# Refining a minibinder against a transglycosylase SLT domain-containing protein

The target is a transglycosylase SLT domain-containing protein from Oxalobacteraceae, and the starting design is a helical minibinder of 93 residues. All structures and outcomes here are computed, not measured.

Target sequence: MCPNFQNTKDGQGFLPGRYLAAALLLTCATCATAKEIPRQCFDDAGKRFNLPRPDILRALAQQESSSACIARHSVNSNGTYDIGCMGINSSWLPMLHRQFGITEQDLLEPCTNVHVGAWIFAKNVRRFGDTWQAVGAYNAASESKRMEYAWKIYRHLNAAR

Starting design: NSKEDAEAFSKVFWTVLDIFEEADIKIHAIKAEDPDDEEGVEEVLEELQEKLAEVLNGEFVDLVKRLKKSGFGDEVDLFFKDFKEMIESVLSV

The binder lays helices 1 and 4 against a largely helical surface. On helix 1, Phe13, Trp14 and Leu17 cover a patch including the target's Trp132, Met147 and Tyr154, while Glu21 and Asp24 reach its loop arginines. On helix 4, Asp82, Glu85 and Met86 gather around the target's Trp151. Each round modifies the template, meaning the best design so far.

## Round 1

With alanine in place of the binder's Met86, predicted affinity rises. Alanine still touches the target's Trp151, and new contacts appear elsewhere, including a salt bridge from binder Asp82 to target Arg155. The smaller side chain may let the helices settle differently. Ala86 enters the template.

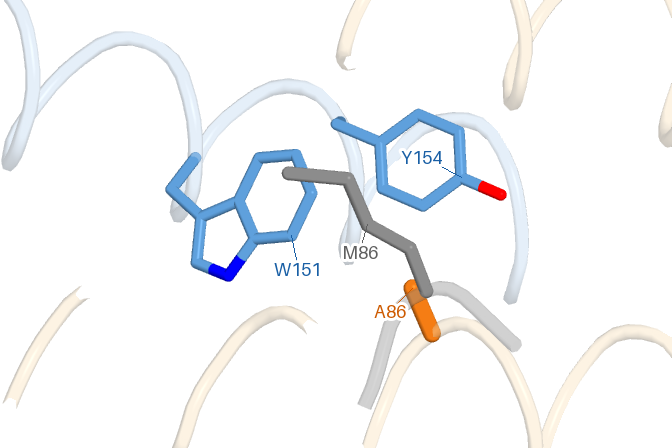
Alanine in place of Met86 near Trp151 and Tyr154, with the old side chain gray, the new one orange and target residues blue. Dashes in these pictures mark polar contacts in a single prediction; some don't hold up in repeat predictions, and the text doesn't count them.

## Round 2

Tyrosine in place of the binder's Leu17 makes predicted affinity fall sharply. Leucine nestles among the target's Trp132, Ala150, Trp151 and Tyr154, whereas the variant has no reliable placement. A rigid ring may fit that space poorly. Leu17 stays.

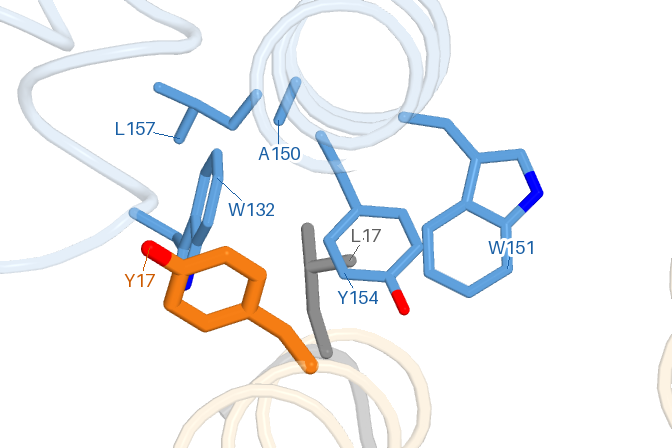
Tyrosine in place of Leu17, overlaid on the earlier pose beside the target's Trp132, Ala150, Trp151 and Tyr154.

## Round 3

The binder takes phenylalanine in place of Leu17 and leucine in place of Asp18, and predicted affinity falls steeply. Again no trustworthy pose emerges. The ring could crowd the site, and leucine cannot make Asp18's hydrogen bond to the target's Trp132, but these effects cannot be separated. Neither substitution is kept.

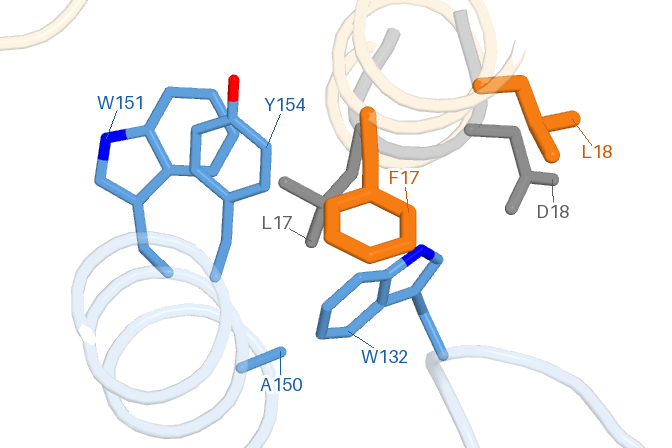
Phenylalanine in place of Leu17 and leucine in place of Asp18, overlaid on the earlier pose near the target's Trp132 and Tyr154.

## Round 4

Proline in place of the binder's Asp82 brings a large fall in predicted affinity. It touches the target's Trp151 but loses aspartate's hydrogen bond to that residue and the salt bridge to Arg155. The pose shifts and helix 1 sheds contacts, plausibly because proline, lacking a backbone amide hydrogen, distorts helix 4. The template stands.

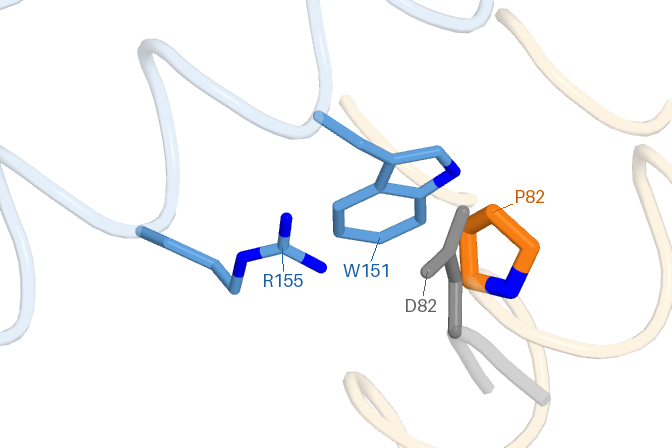
Proline in place of Asp82, with the target's Trp151 and Arg155.

## Round 5

With asparagine in place of the binder's Phe13, predicted affinity falls a long way. The ring rests on the target's Met147 and Trp151, and without it the binder cannot be placed with confidence. A small polar amide is probably poor cover for this greasy surface. Phe13 remains.

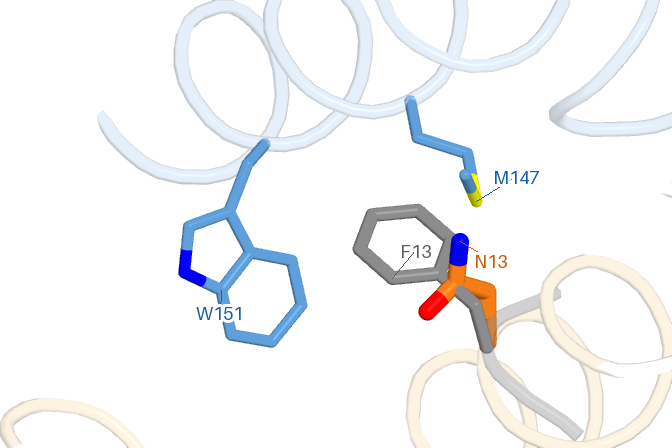
Asparagine in place of Phe13, overlaid on the earlier pose beside the target's Met147 and Trp151.

## Round 6

Phenylalanine in place of Glu21 and alanine in place of Glu85 make the binder's predicted affinity fall heavily. Phe21 lies against the target's Arg53, Trp132, Tyr154 and Leu157, but forfeits the salt bridges to Arg53 and Arg161 and a hydrogen bond to Trp132. Ala85 loses the bridge to target Arg155. Added packing apparently cannot repay the combined losses, and both substitutions are dropped.

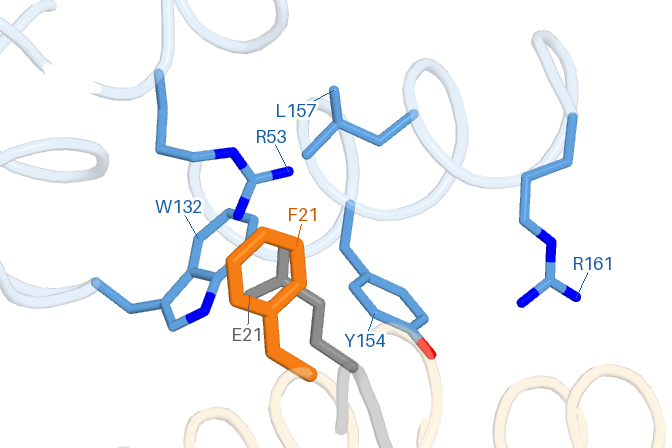
Phenylalanine in place of Glu21, among the target's Arg53, Trp132, Tyr154, Leu157 and Arg161.

## Round 7

The binder receives leucine in place of both Asp82 and Ser89, and predicted affinity rises. Leu82 trades polar bonds with the target's Trp151 and Arg155 for packing against Met147 and Trp151. Leu89 exchanges a hydrogen bond to target Asn158 for packing against Tyr154 and Asn158. Leucine favors helices and probably buries this surface better, though neither substitution can be credited alone. Both join the template.

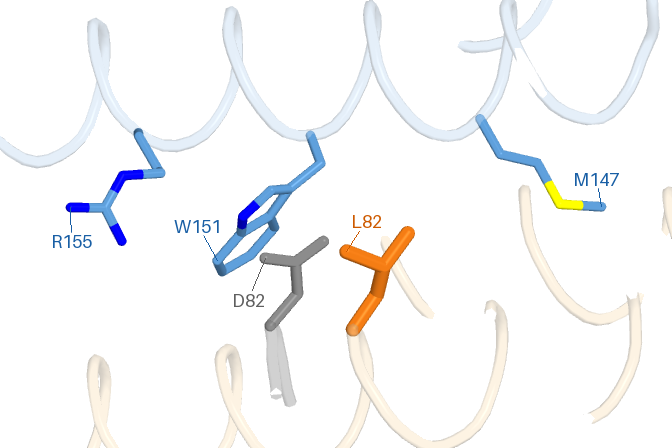
Leucine in place of Asp82, with the target's Met147, Trp151 and Arg155.

## Round 8

Predicted affinity falls markedly with isoleucine in place of the binder's Glu21 and aspartate in place of its Glu85. Ile21 still touches the target's Trp132 and Tyr154 but cannot pair with Arg53 or Arg161. The shorter Asp85 loses glutamate's hydrogen bond and packing with target Trp151. Either loss could matter, and the template keeps both glutamates.

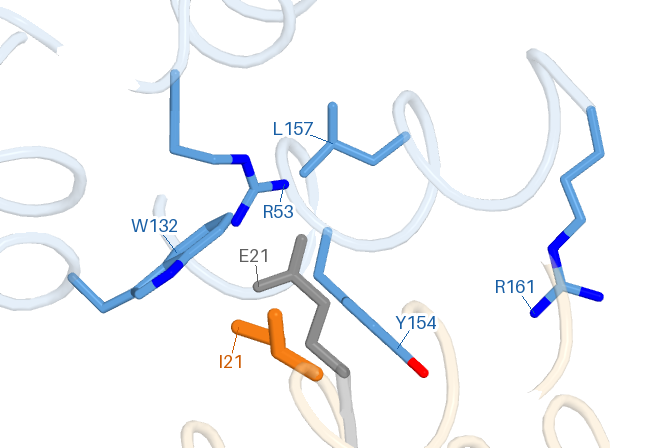
Isoleucine in place of Glu21, near the target's Arg53, Trp132, Tyr154 and Arg161.

## Round 9

Leucine in place of the binder's Glu21, on its own, makes predicted affinity fall sharply. Packing against the target's Trp132 and Tyr154 survives, but the bridges to Arg53 and Arg161 vanish. Those pairings seem to outweigh any repulsion from the target's nearby Asp55, a reading that also fits rounds 6 and 8. Glu21 stays.

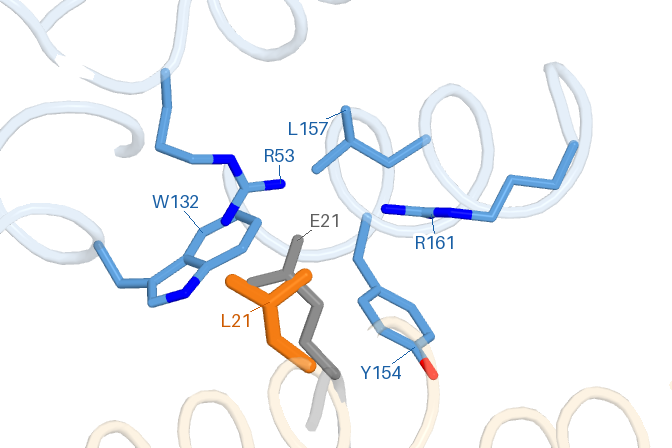
Leucine in place of Glu21, near the target's Arg53, Trp132, Tyr154 and Arg161.

## Round 10

With leucine in place of the binder's Ser10, predicted affinity rises. Serine hydrogen-bonds to the target's Glu143, while leucine leans on that residue and also reaches Met147. Binder Trp14 loses its own bond to Glu143, so extra nonpolar cover appears more valuable than these polar links. Leu10 is carried forward.

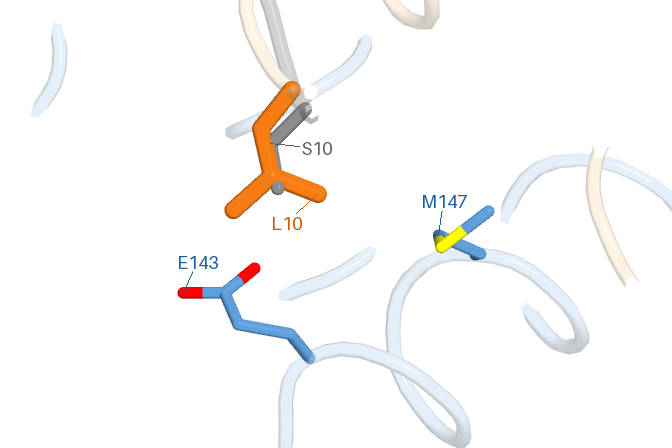
Leucine in place of Ser10, with the target's Glu143 and Met147.

## Round 11

Methionine in place of the binder's Ala86 undoes the first substitution, and predicted affinity rises. Both side chains touch the target's Trp151, so the local contacts do not explain the gain, although binder Asp18 and Glu21 pick up hydrogen bonds to target Trp132. The preference may depend on the neighbors, now Leu82 and Leu89. Met86 returns to the template.

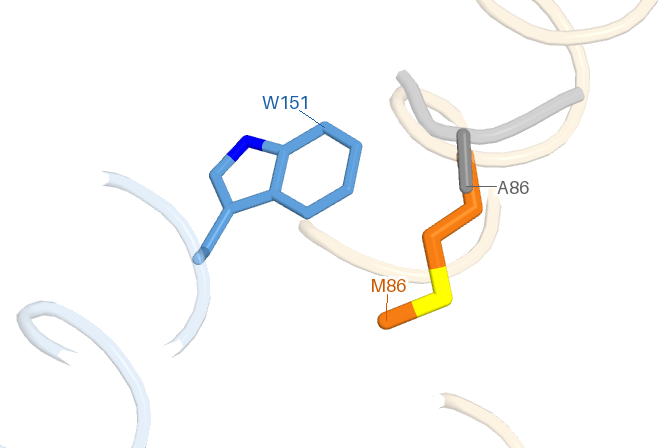
Methionine in place of Ala86, with the target's Trp151.

## Round 12

Tyrosine in place of the binder's Leu17, tried on this newer template, makes predicted affinity fall. This time it has a pose, keeping leucine's partners, adding the target's Ala150 and hydrogen-bonding to the backbone of Met147 and Trp151. However, binder Leu10 leaves target Met147, and binder Phe20 leaves target Tyr154. The ring may fit only at its neighbors' expense, and it is discarded.

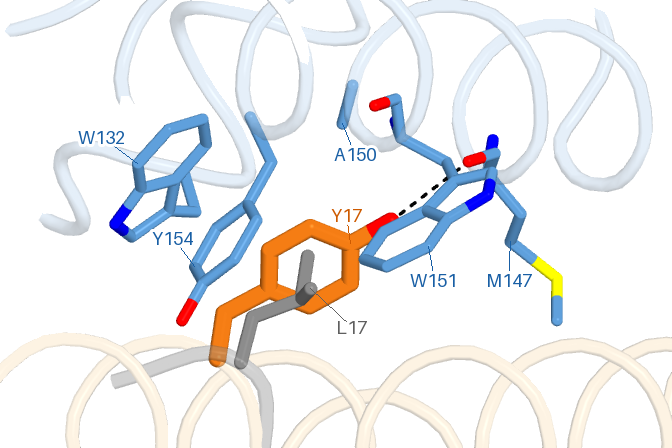
Tyrosine in place of Leu17, among the target's Trp132, Met147, Ala150, Trp151 and Tyr154.

## Round 13

The binder takes valine in place of Ile25 and phenylalanine in place of Leu78, and predicted affinity falls. Valine preserves contact with the target's Arg161, while phenylalanine keeps Met147 and Glu148 but loses Ser144. Binder Leu17 also parts from target Trp151. The fit may be looser, though which substitution is responsible is unclear. Neither is retained.

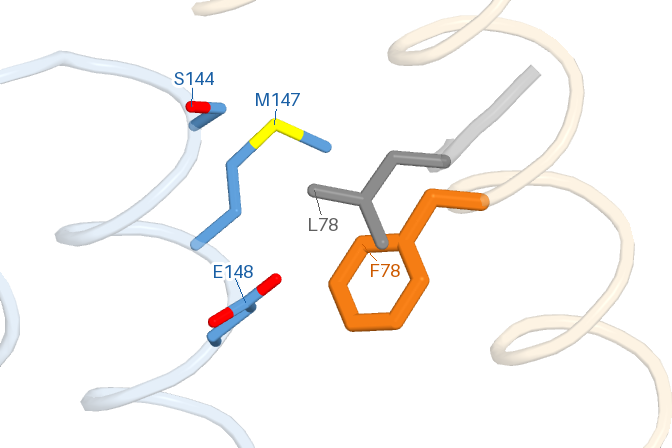
Phenylalanine in place of Leu78, with the target's Ser144, Met147 and Glu148.

## Round 14

Lysine in place of the binder's Glu75 leaves predicted affinity essentially unchanged. Glutamate only grazes the target's Ser144 and Met147, and lysine touches Glu143 without forming a salt bridge. This position seems too peripheral for its charge to matter much, so Glu75 stays.

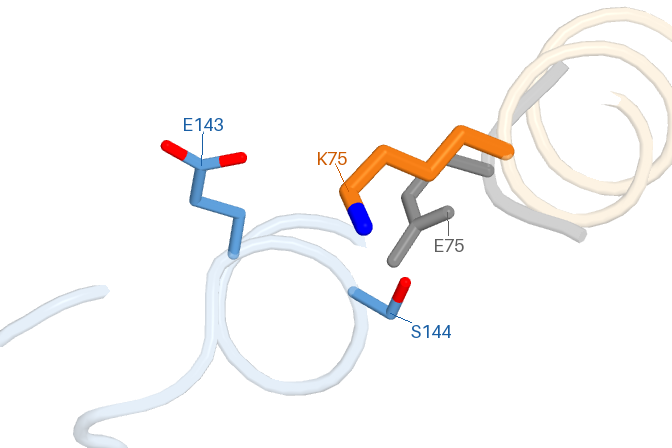
Lysine in place of Glu75, with the target's Glu143 and Ser144.

## Round 15

With valine in place of Phe13 and isoleucine in place of Leu89, the binder's predicted affinity falls. Val13 still reaches the target's Met147, while Ile89 keeps Tyr154 and Asn158 but loses Trp151. Both new residues branch close to the backbone, which suits helices less well, and either could be responsible. The template is unchanged.

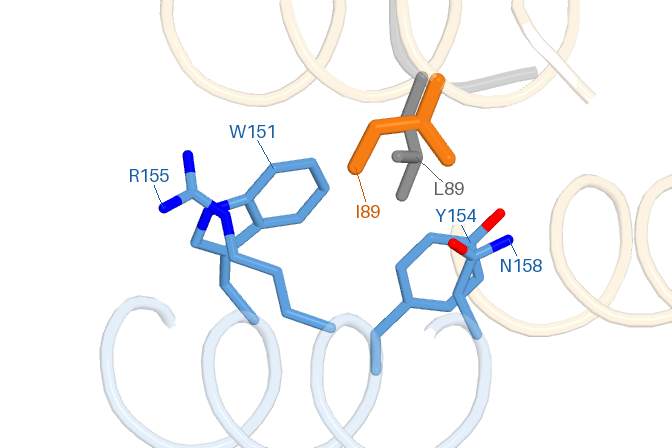
Isoleucine in place of Leu89, with the target's Trp151, Tyr154, Arg155 and Asn158.

## Round 16

Predicted affinity holds about level with phenylalanine in place of the binder's Asp18. Aspartate hydrogen-bonds to the target's Trp132 but sits near the like-charged Asp130, whereas the ring merely brushes Trp132. The lost bond and relieved repulsion may cancel. Asp18 remains.

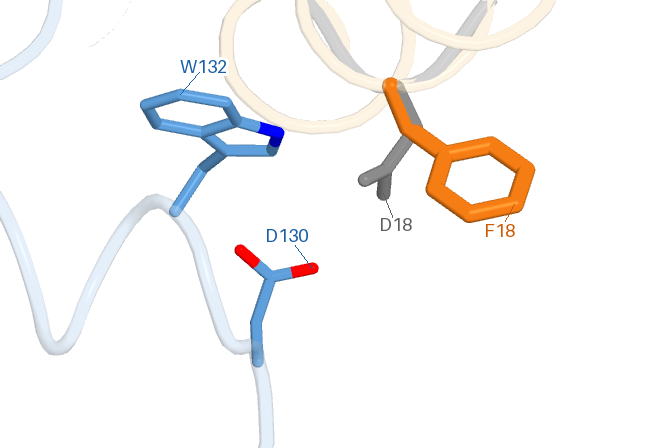
Phenylalanine in place of Asp18, with the target's Asp130 and Trp132.

## Round 17

Tryptophan in place of the binder's Leu17 makes predicted affinity fall. It adds the target's Ala150 to leucine's partners, but binder Leu10, Trp14 and Asp18 lose contacts with target Met147, Arg146 and Trp132, respectively. As with tyrosine, extra bulk appears to disturb the rest of helix 1. Leu17 is kept.

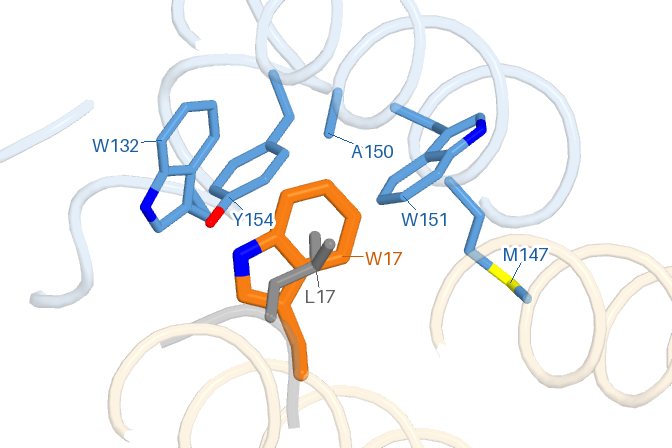
Tryptophan in place of Leu17, among the target's Trp132, Met147, Ala150, Trp151 and Tyr154.

## What this target wants from a binder

The best design is the template from round 11, which differs from the start by leucine in place of Ser10, Asp82 and Ser89. Its predicted affinity is far higher than the starting design's, and its interface is modelled with confidence.

Final design: NSKEDAEAFLKVFWTVLDIFEEADIKIHAIKAEDPDDEEGVEEVLEELQEKLAEVLNGEFVDLVKRLKKSGFGDEVDLFFKLFKEMIELVLSV

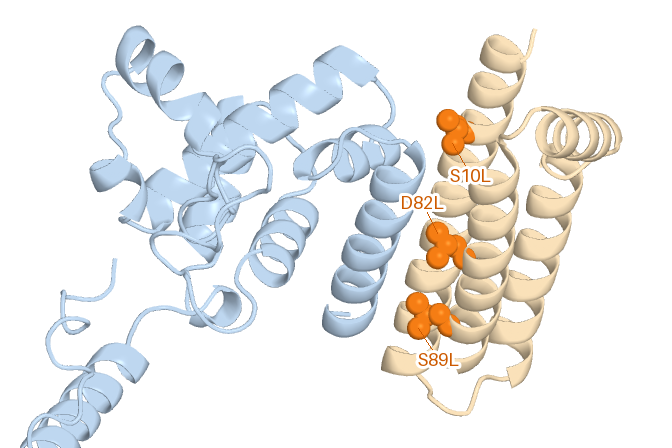
The final complex, with the target pale blue, the binder pale orange and side chains that differ from the start as orange spheres.

The predictions favor broad nonpolar cover of the target's Trp132, Met147, Trp151 and Tyr154. Binder helix 1 supplies it through Leu10, Phe13, Leu17 and the untested Trp14, and helix 4 through Leu78, Leu82, Met86 and Leu89, with the best size at position 86 depending on context. Beside this patch, they favor an acid at binder position 21, where glutamate pairs with the target's Arg53 and Arg161. Binder positions 18 and 75 look more tolerant.

The predictions argue against aromatic rings at binder position 17, hydrophobic replacements for Glu21, a small polar residue at 13 and proline at 82. Shortening Glu85 and placing branched valine or isoleucine at 13 and 89 also look unpromising, though these were tried only in pairs. Overall, they favor side chains that extend the nonpolar surface without unsettling their neighbors or sacrificing the salt bridges to Arg53 and Arg161.